Biochemist: The target is a Trm112p-like protein from Roseimaritima, or possibly one domain of it: MIDQELLALIRCPITNQPLKQASDDLVSRCNQGVTAGTLQDRGQRAVTEPIEQLLVTEDQQWGYPVRSEIPTLIPDWAIELAAMPAE

The starting nanobody, numbered sequentially along its chain: QVQLQESGGGLVQAGDSLRLSCTTSGSTSSIANTGWFRQAPGEEREFGASIYRDGDTYYADSVKGRFTISRDNAKNTVYLQMNSLKAEDTAVYYCAAGTTATGILTSEYNYWGQGTQVTVSS

Structure prediction before any mutation:
Amino acid sequence: MIDQELLALIRCPITNQPLKQASDDLVSRCNQGVTAGTLQDRGQRAVTEPIEQLLVTEDQQWGYPVRSEIPTLIPDWAIELAAMPAE
Amino acid sequence: QVQLQESGGGLVQAGDSLRLSCTTSGSTSSIANTGWFRQAPGEEREFGASIYRDGDTYYADSVKGRFTISRDNAKNTVYLQMNSLKAEDTAVYYCAAGTTATGILTSEYNYWGQGTQVTVSS
């Protein structure tokens, strides 16, 4: 799990919103897209590595993957959550 | 526990190339990414480029296409190849390493070198 002190330090690099941990269901939906080759980041590149945890903006527009407890806070690599298929 | 040392800065003409090196030592297995920032006089440190453990790279728009970041793991060294240099590239260039987050903000980098001056005359 991401350290709460770290969560206080980081912000969405696009909107400057605080970030919170996404539900397991949302992470699972993202990983279904990784496996199917259909999940793209904001830079329109396929996300090919499984996501262990996800940090999301309060408005749930953007998600940032966490792997090995390290969040990736890169604008072009953000996952656009509103663009994901409703499944 | 991570030490970073930059080298390769200098004075060059607009249009020239220059390669910076960043040698890392200490607890290098804890490094999630290594990046380059730069600071022009009177400005804040600005993200330039980063390379991640998996080899992926990310560039600021201002340097994309002109700068290339690369890594030689055998030498614990990250390079910044700077081509087509412009006067606007004049800055102190800092190598930085992140161990707890990867990103483009200075607060997300835990270790910093002392910087190397790059001056591009027109």

Structural biologist: Every structure and binding effect here is a computed estimate, not a measurement.

Biochemist: The starting design is our first parent. In its CDR3, Thr100 touches target Leu6, Thr102 hydrogen-bonds to the backbone of target Pro71 and Leu73, and Ile104 meets target Pro13 and Pro75. Would Thr100Ser+Thr102Ile+Ile104Val improve our hit?

Structural biologist: No, it's a predicted setback. The variant has no reliable placement on the target, so contacts can't explain why.

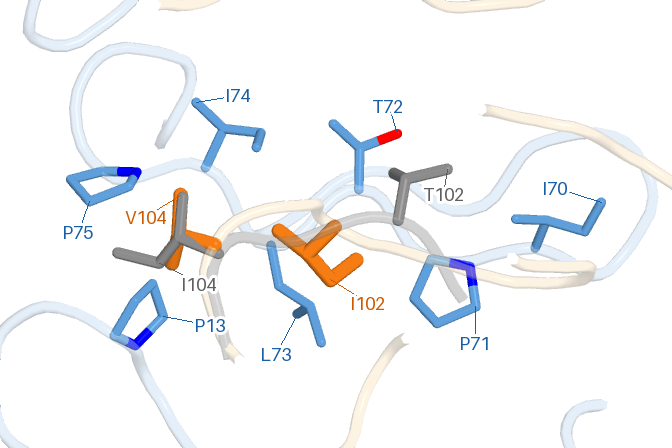
Thr102Ile and Ile104Val overlaid on the parent's pose near target Pro13 and Ile70 to Pro75, with old side chains gray, new ones orange and target residues blue. These views use one predicted model apiece and draw its polar contacts as dashes; only those that persist from model to model count as bonds in the text.

Biochemist: Thr34 in CDR1 makes no steady contact, while Tyr52 in CDR2 rests on target Ile74 and Trp77. What does Thr34Val+Tyr52Pro do to affinity?

Structural biologist: It reduces predicted affinity and leaves the pose uncertain. Either mutation, or their combination, could be responsible.

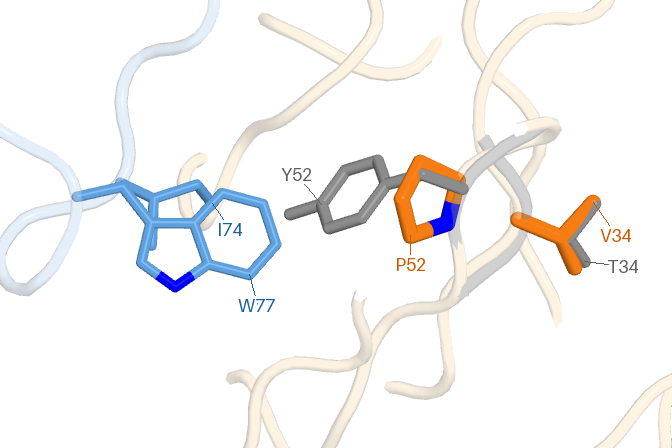
Tyr52Pro and Thr34Val overlaid on the parent's pose, with target Ile74 and Trp77.

Biochemist: Thr102 bonds to the target backbone, and Glu108 in CDR3 lies against target Leu73. Is the binder worse after Thr102Ile+Glu108Leu?

Structural biologist: No, it's predicted to bind better and becomes the parent. Ile102 keeps both backbone-to-backbone bonds and adds packing against target Ile70, Thr72 and Ile74, while Leu108 still meets Leu73. Nonpolar side chains probably suit this greasy stretch, though the credit can't be divided.

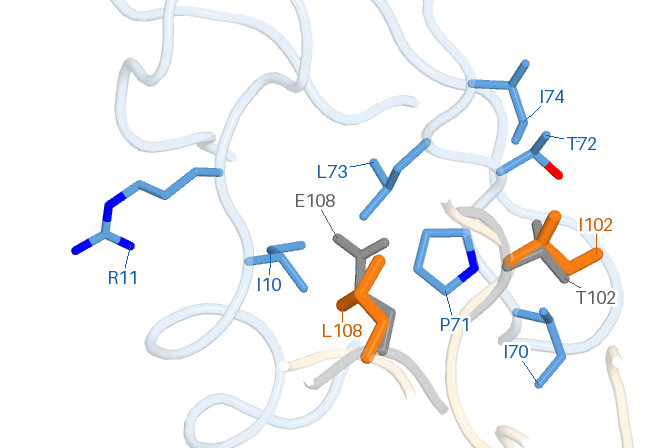
Thr102Ile and Glu108Leu with target Ile10, Arg11 and Ile70 to Ile74.

Biochemist: Tyr58 in CDR2 covers target Ile74, Pro75 and Asp76. Ile104 touches target Pro75, and Ser107 grazes target Leu9. Does Tyr58His+Ile104Phe+Ser107Asp raise, lower or preserve binding?

Structural biologist: It sharply lowers predicted binding, with no dependable pose. A smaller ring at 58, extra bulk at 104 and a charge beside leucine are all plausible costs.

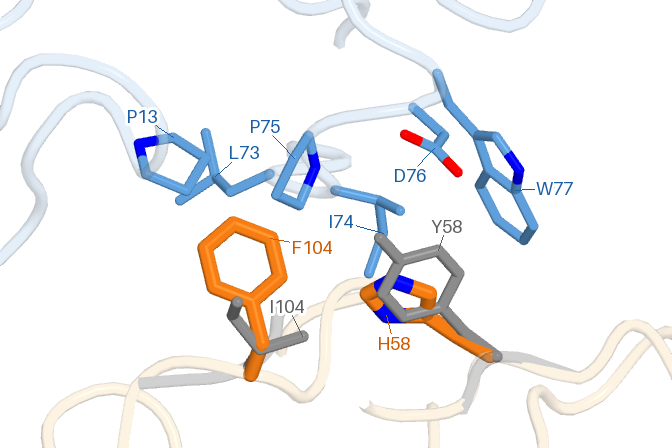
Ile104Phe and Tyr58His overlaid on the parent's pose, with target Pro13 and Leu73 to Trp77.

Biochemist: Gly103 in CDR3 only brushes target Leu73 and Ile74, and Tyr58 spans target Ile74 to Asp76. How would Tyr58Leu+Gly103Ala change engagement?

Structural biologist: It greatly weakens modelled engagement, and the placement is unresolved. Leucine may not replace tyrosine's flat face, or the loop may need glycine's backbone freedom.

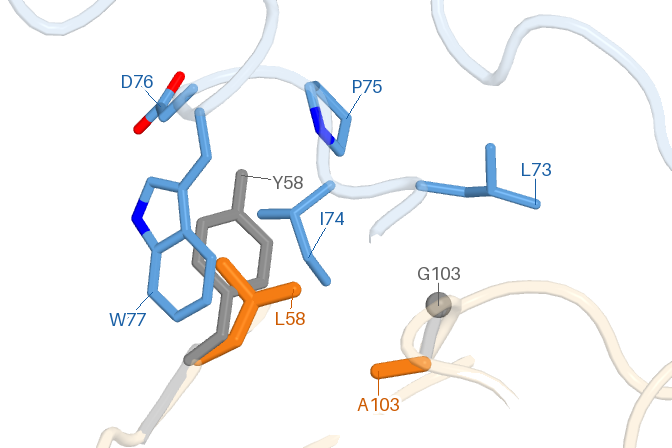
Tyr58Leu and Gly103Ala overlaid on the parent's pose, with target Leu73 to Trp77.

Biochemist: Ile102 sits among target Ile70, Thr72 and Ile74, while Leu105 in CDR3 skims target Arg11. With Ile102Phe+Leu105Tyr, would binding suffer?

Structural biologist: Yes, predicted binding suffers badly. No trustworthy pose emerges, so it's only a guess that a ring crowds position 102.

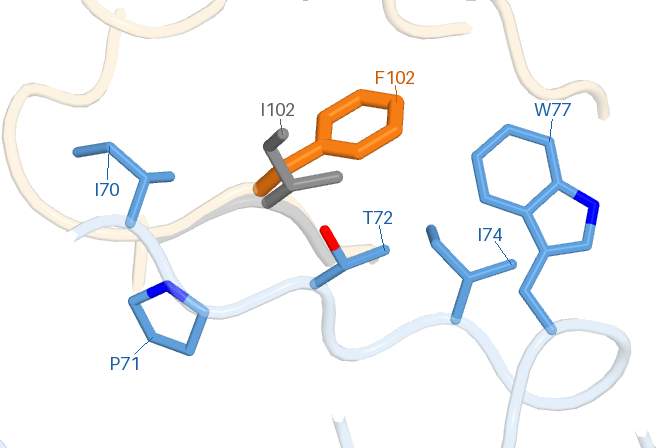
Ile102Phe with target Ile70, Pro71, Thr72, Ile74 and Trp77.

Biochemist: Ala32 in CDR1 contacts target Ile70, and Ile104 contacts target Pro75. Would swapping the parent for Ala32Ile+Ile104Val improve our hit?

Structural biologist: Yes, it's a predicted improvement, and both mutations carry forward. Each keeps its partner. Isoleucine may cover more of Ile70, while valine apparently suffices against Pro75, but neither effect is isolated.

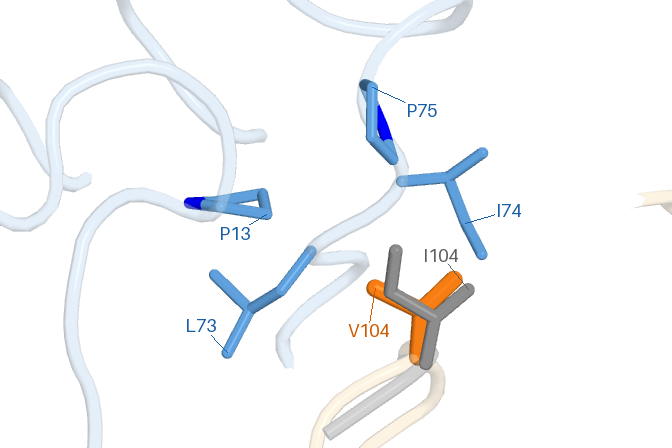
Ile104Val with target Pro13, Leu73, Ile74 and Pro75.

Biochemist: Ile32 and Ile102 share target Ile70, and Tyr52 meets target Ile74 and Trp77. What does Ile32Pro+Tyr52Leu+Ile102Arg do to affinity?

Structural biologist: It reduces predicted affinity steeply, leaving no credible pose. Arginine would bring charge into a largely nonpolar patch, and proline could distort CDR1.

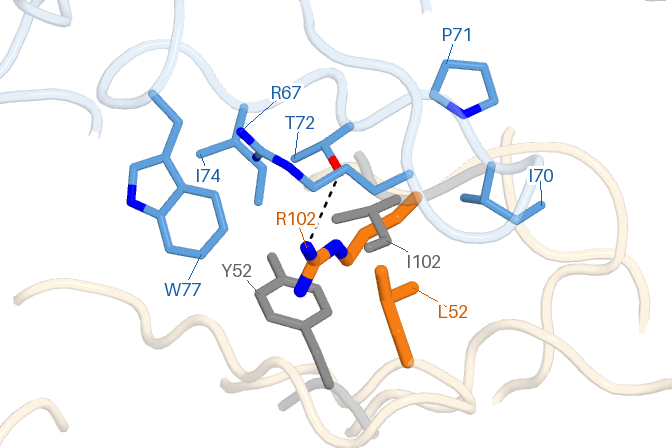
Ile102Arg and Tyr52Leu with target Arg67, Ile70 to Thr72, Ile74 and Trp77.

Biochemist: Ile32 leans on target Ile70, and Ala101 in CDR3 on target Pro71. Is Ile32Ser+Ala101Gly a worse binder than the parent?

Structural biologist: Yes, it's expected to bind worse. Ser32 has no steady partner, and Gly101 only grazes Ile70 and Pro71. Leu105 gains target Ile10 and Pro13, but that may not repay the lost packing on Ile70.

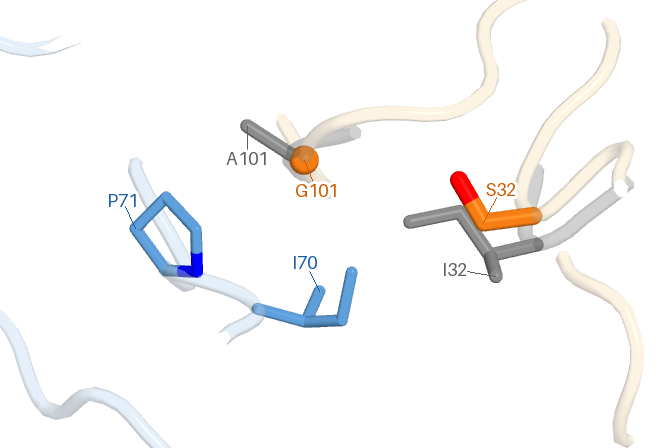
Ala101Gly and Ile32Ser with target Ile70 and Pro71.

Biochemist: Val104 touches target Pro75, Ser107 just reaches target Leu9, and Leu108 rests on target Leu73. Does Val104Phe+Ser107Thr+Leu108Gly raise, lower or preserve binding?

Structural biologist: It lowers predicted binding greatly, with no clear placement. Phenylalanine again may be too big at 104, and glycine leaves no side chain to cover Leu73.

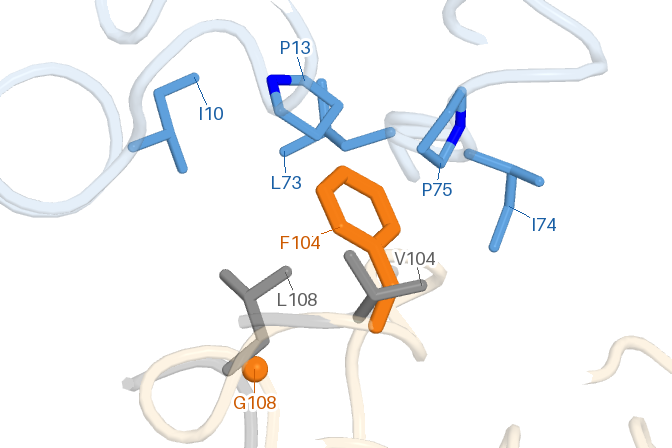
Val104Phe and Leu108Gly overlaid on the parent's pose, with target Ile10, Pro13 and Leu73 to Pro75.

Biochemist: Tyr52 contacts target Ile74 and Trp77, and Leu108 contacts target Leu73. How would Tyr52Leu+Leu108Pro change engagement?

Structural biologist: Predicted engagement is far weaker, and the pose is unreliable. Proline might bend the end of CDR3, although Leu52 can't be ruled out.

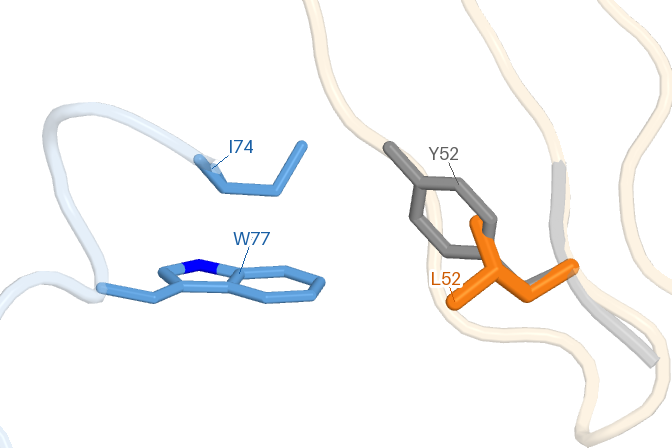
Tyr52Leu overlaid on the parent's pose, with target Ile74 and Trp77.

Biochemist: Ala101 meets target Pro71, and Gly103 lightly touches target Leu73 and Ile74. Would binding suffer with Ala101Met+Gly103Leu?

Structural biologist: Yes, severely in the prediction, which finds no convincing pose. These positions flank Ile102's backbone bonds, so bulk here could push the chains apart.

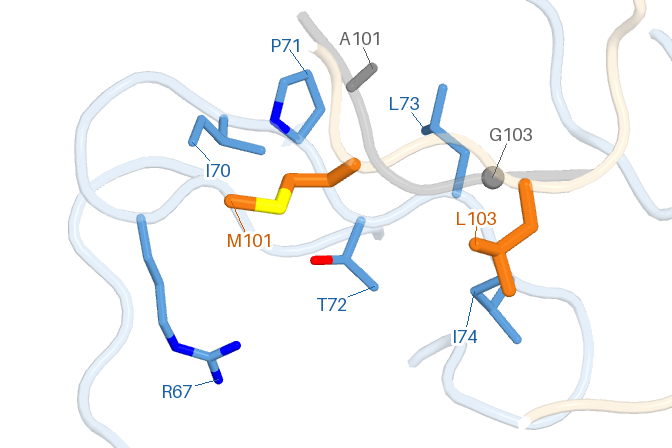
Ala101Met and Gly103Leu overlaid on the parent's pose, with target Arg67 and Ile70 to Ile74.

Biochemist: Ile102 touches target Ile70, Thr72 and Ile74, and Leu105 now lies against target Arg11. Would Ile102Val+Leu105Tyr improve our hit?

Structural biologist: No, it's a modelled setback. Val102 keeps the backbone bonds but loses Ile70. Tyr105 hydrogen-bonds to the backbone of target Arg11 and Cys12 and touches Arg11 and Pro13, yet Val104 loses Pro75 and Leu108 loses Leu73. The new bonds seem not to cover those losses.

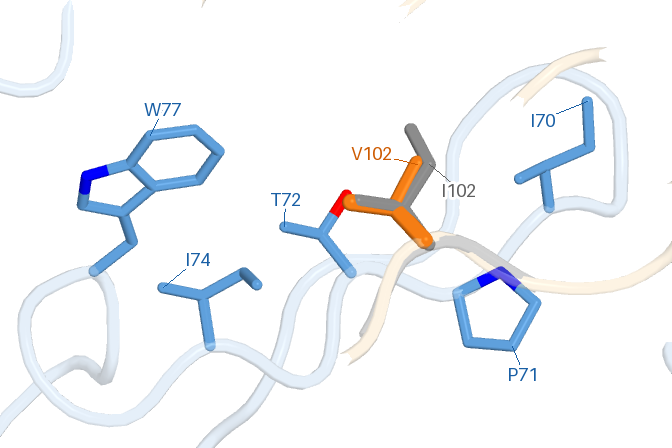
Ile102Val with target Ile70, Pro71, Thr72, Ile74 and Trp77.

Biochemist: Gly103 brushes target Leu73 and Ile74, and Leu108 covers Leu73. What does Gly103Ser+Leu108Glu do to affinity?

Structural biologist: It reduces predicted affinity drastically, and no pose is dependable. Glutamate puts charge back beside Leu73, and every replacement of Gly103 so far has fared badly, though always alongside another mutation.

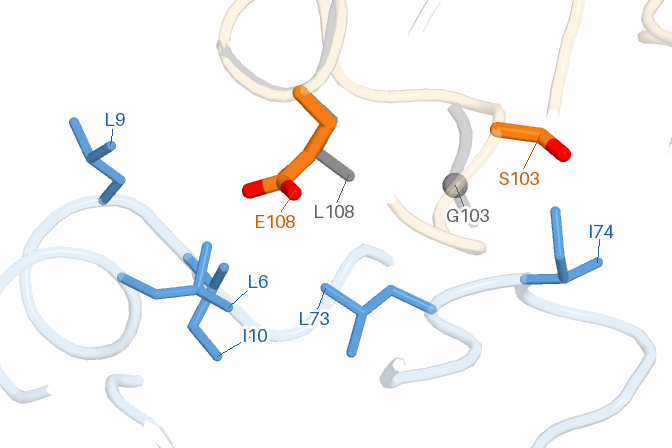
Leu108Glu and Gly103Ser overlaid on the parent's pose, with target Leu6, Leu9, Ile10, Leu73 and Ile74.

Biochemist: Tyr58 now spans target Ile74 to Trp77, Leu105 meets target Arg11, and Leu108 meets target Leu73. Is the binder worse after Tyr58Phe+Leu105Phe+Leu108Val?

Structural biologist: Yes, it's predicted to bind worse. Phe58 loses Trp77, and Val108 leaves Leu73, merely grazing target Ile10. Phe105 touches Arg11, Cys12 and Pro13, which apparently doesn't compensate.

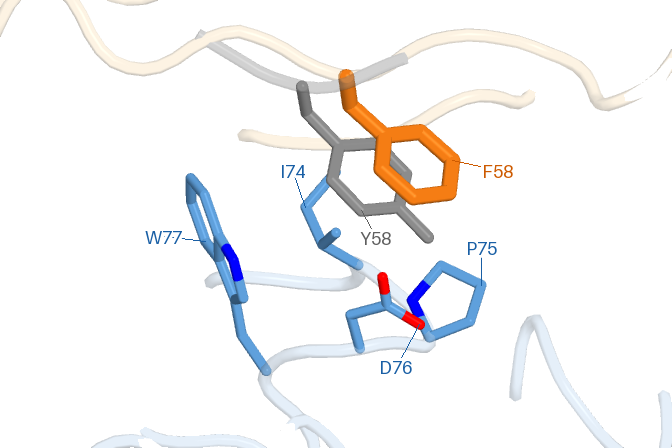
Tyr58Phe with target Ile74 to Trp77.

Biochemist: Tyr52 rests on target Ile74 and Trp77, Thr100 skims target Leu6 and Glu69 to Pro71, and Ala101 touches Pro71. Does Tyr52Pro+Thr100Ser+Ala101Gly raise, lower or preserve binding?

Structural biologist: It raises predicted binding, making this the parent. Pro52 has no steady contact, Ser100 settles on Leu6, and Gly101 grazes Ile70 and Pro71. Val104 gains a backbone bond to target Leu73, and Leu105 reaches target Ile10. Against that, Tyr58 loses target Pro75, Ile102 loses Ile74, and binder Asp61 approaches the like-charged target Asp76. Smaller residues may let CDR3 seat better. Each mutation appeared earlier in a losing variant, so context seems to matter.

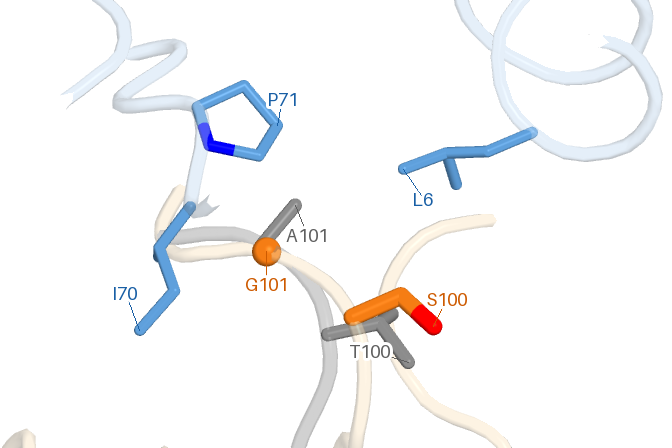
Thr100Ser and Ala101Gly with target Leu6, Ile70 and Pro71.

Biochemist: Ile32 contacts target Ile70. Tyr58 touches target Ile74, Asp76 and Trp77, and hydrogen-bonds to Asp76. How would Ile32Leu+Tyr58Trp change engagement?

Structural biologist: It weakens computed engagement greatly. Both residues keep their packing partners, and Asp61 no longer crowds Asp76, but the hydrogen bond disappears. That loss may matter, though the contacts hardly explain so large a drop.

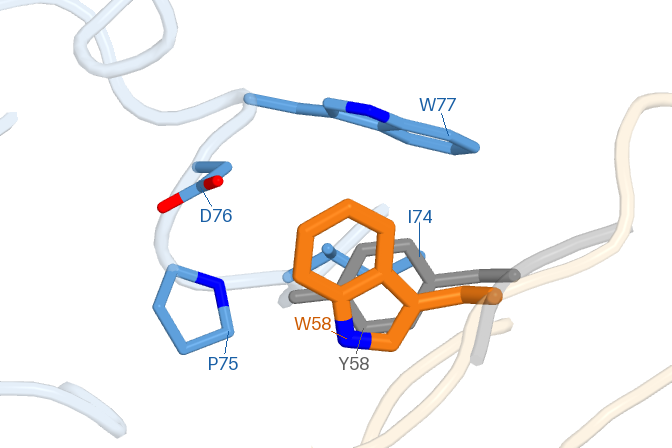
Tyr58Trp with target Ile74 to Trp77.

Biochemist: Which design is best overall?

Structural biologist: The one carrying Ala32Ile+Tyr52Pro+Thr100Ser+Ala101Gly+Thr102Ile+Ile104Val+Glu108Leu. It's predicted to bind far better than the start, with a confidently modelled interface: QVQLQESGGGLVQAGDSLRLSCTTSGSTSSIINTGWFRQAPGEEREFGASIPRDGDTYYADSVKGRFTISRDNAKNTVYLQMNSLKAEDTAVYYCAAGTSGIGVLTSLYNYWGQGTQVTVSS

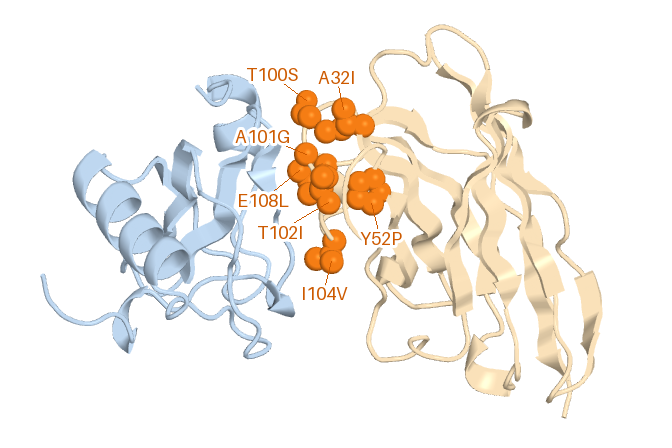
The final complex, with the target pale blue, the binder pale orange and side chains that differ from the start as orange spheres.

Biochemist: What does this target want from a binder?

Structural biologist: The predictions favor a CDR3 that pairs with the target's Ile70 to Thr72 strand and the loop after it, through backbone bonds from binder positions 102 and 104. Around those, they favor moderately sized aliphatic side chains: Ile32 and Ile102 on target Ile70, Val104 on Pro75, Leu105 on Ile10 and Pro13, and Leu108 on Leu73. Binder positions 100, 101 and 103 do best small.

At the target's short helix, they favor binder Tyr58, whose ring covers Ile74 and Trp77 while it hydrogen-bonds to Asp76. Binder Asp56 also touches Trp77, and framework Lys64 forms a salt bridge with Asp76.

They disfavor bulky additions from 101 to 105, charge at 102 or 108, shortening Leu108, and replacing Tyr58 or Gly103. Since the mutations always came in groups, each single-position preference remains an inference.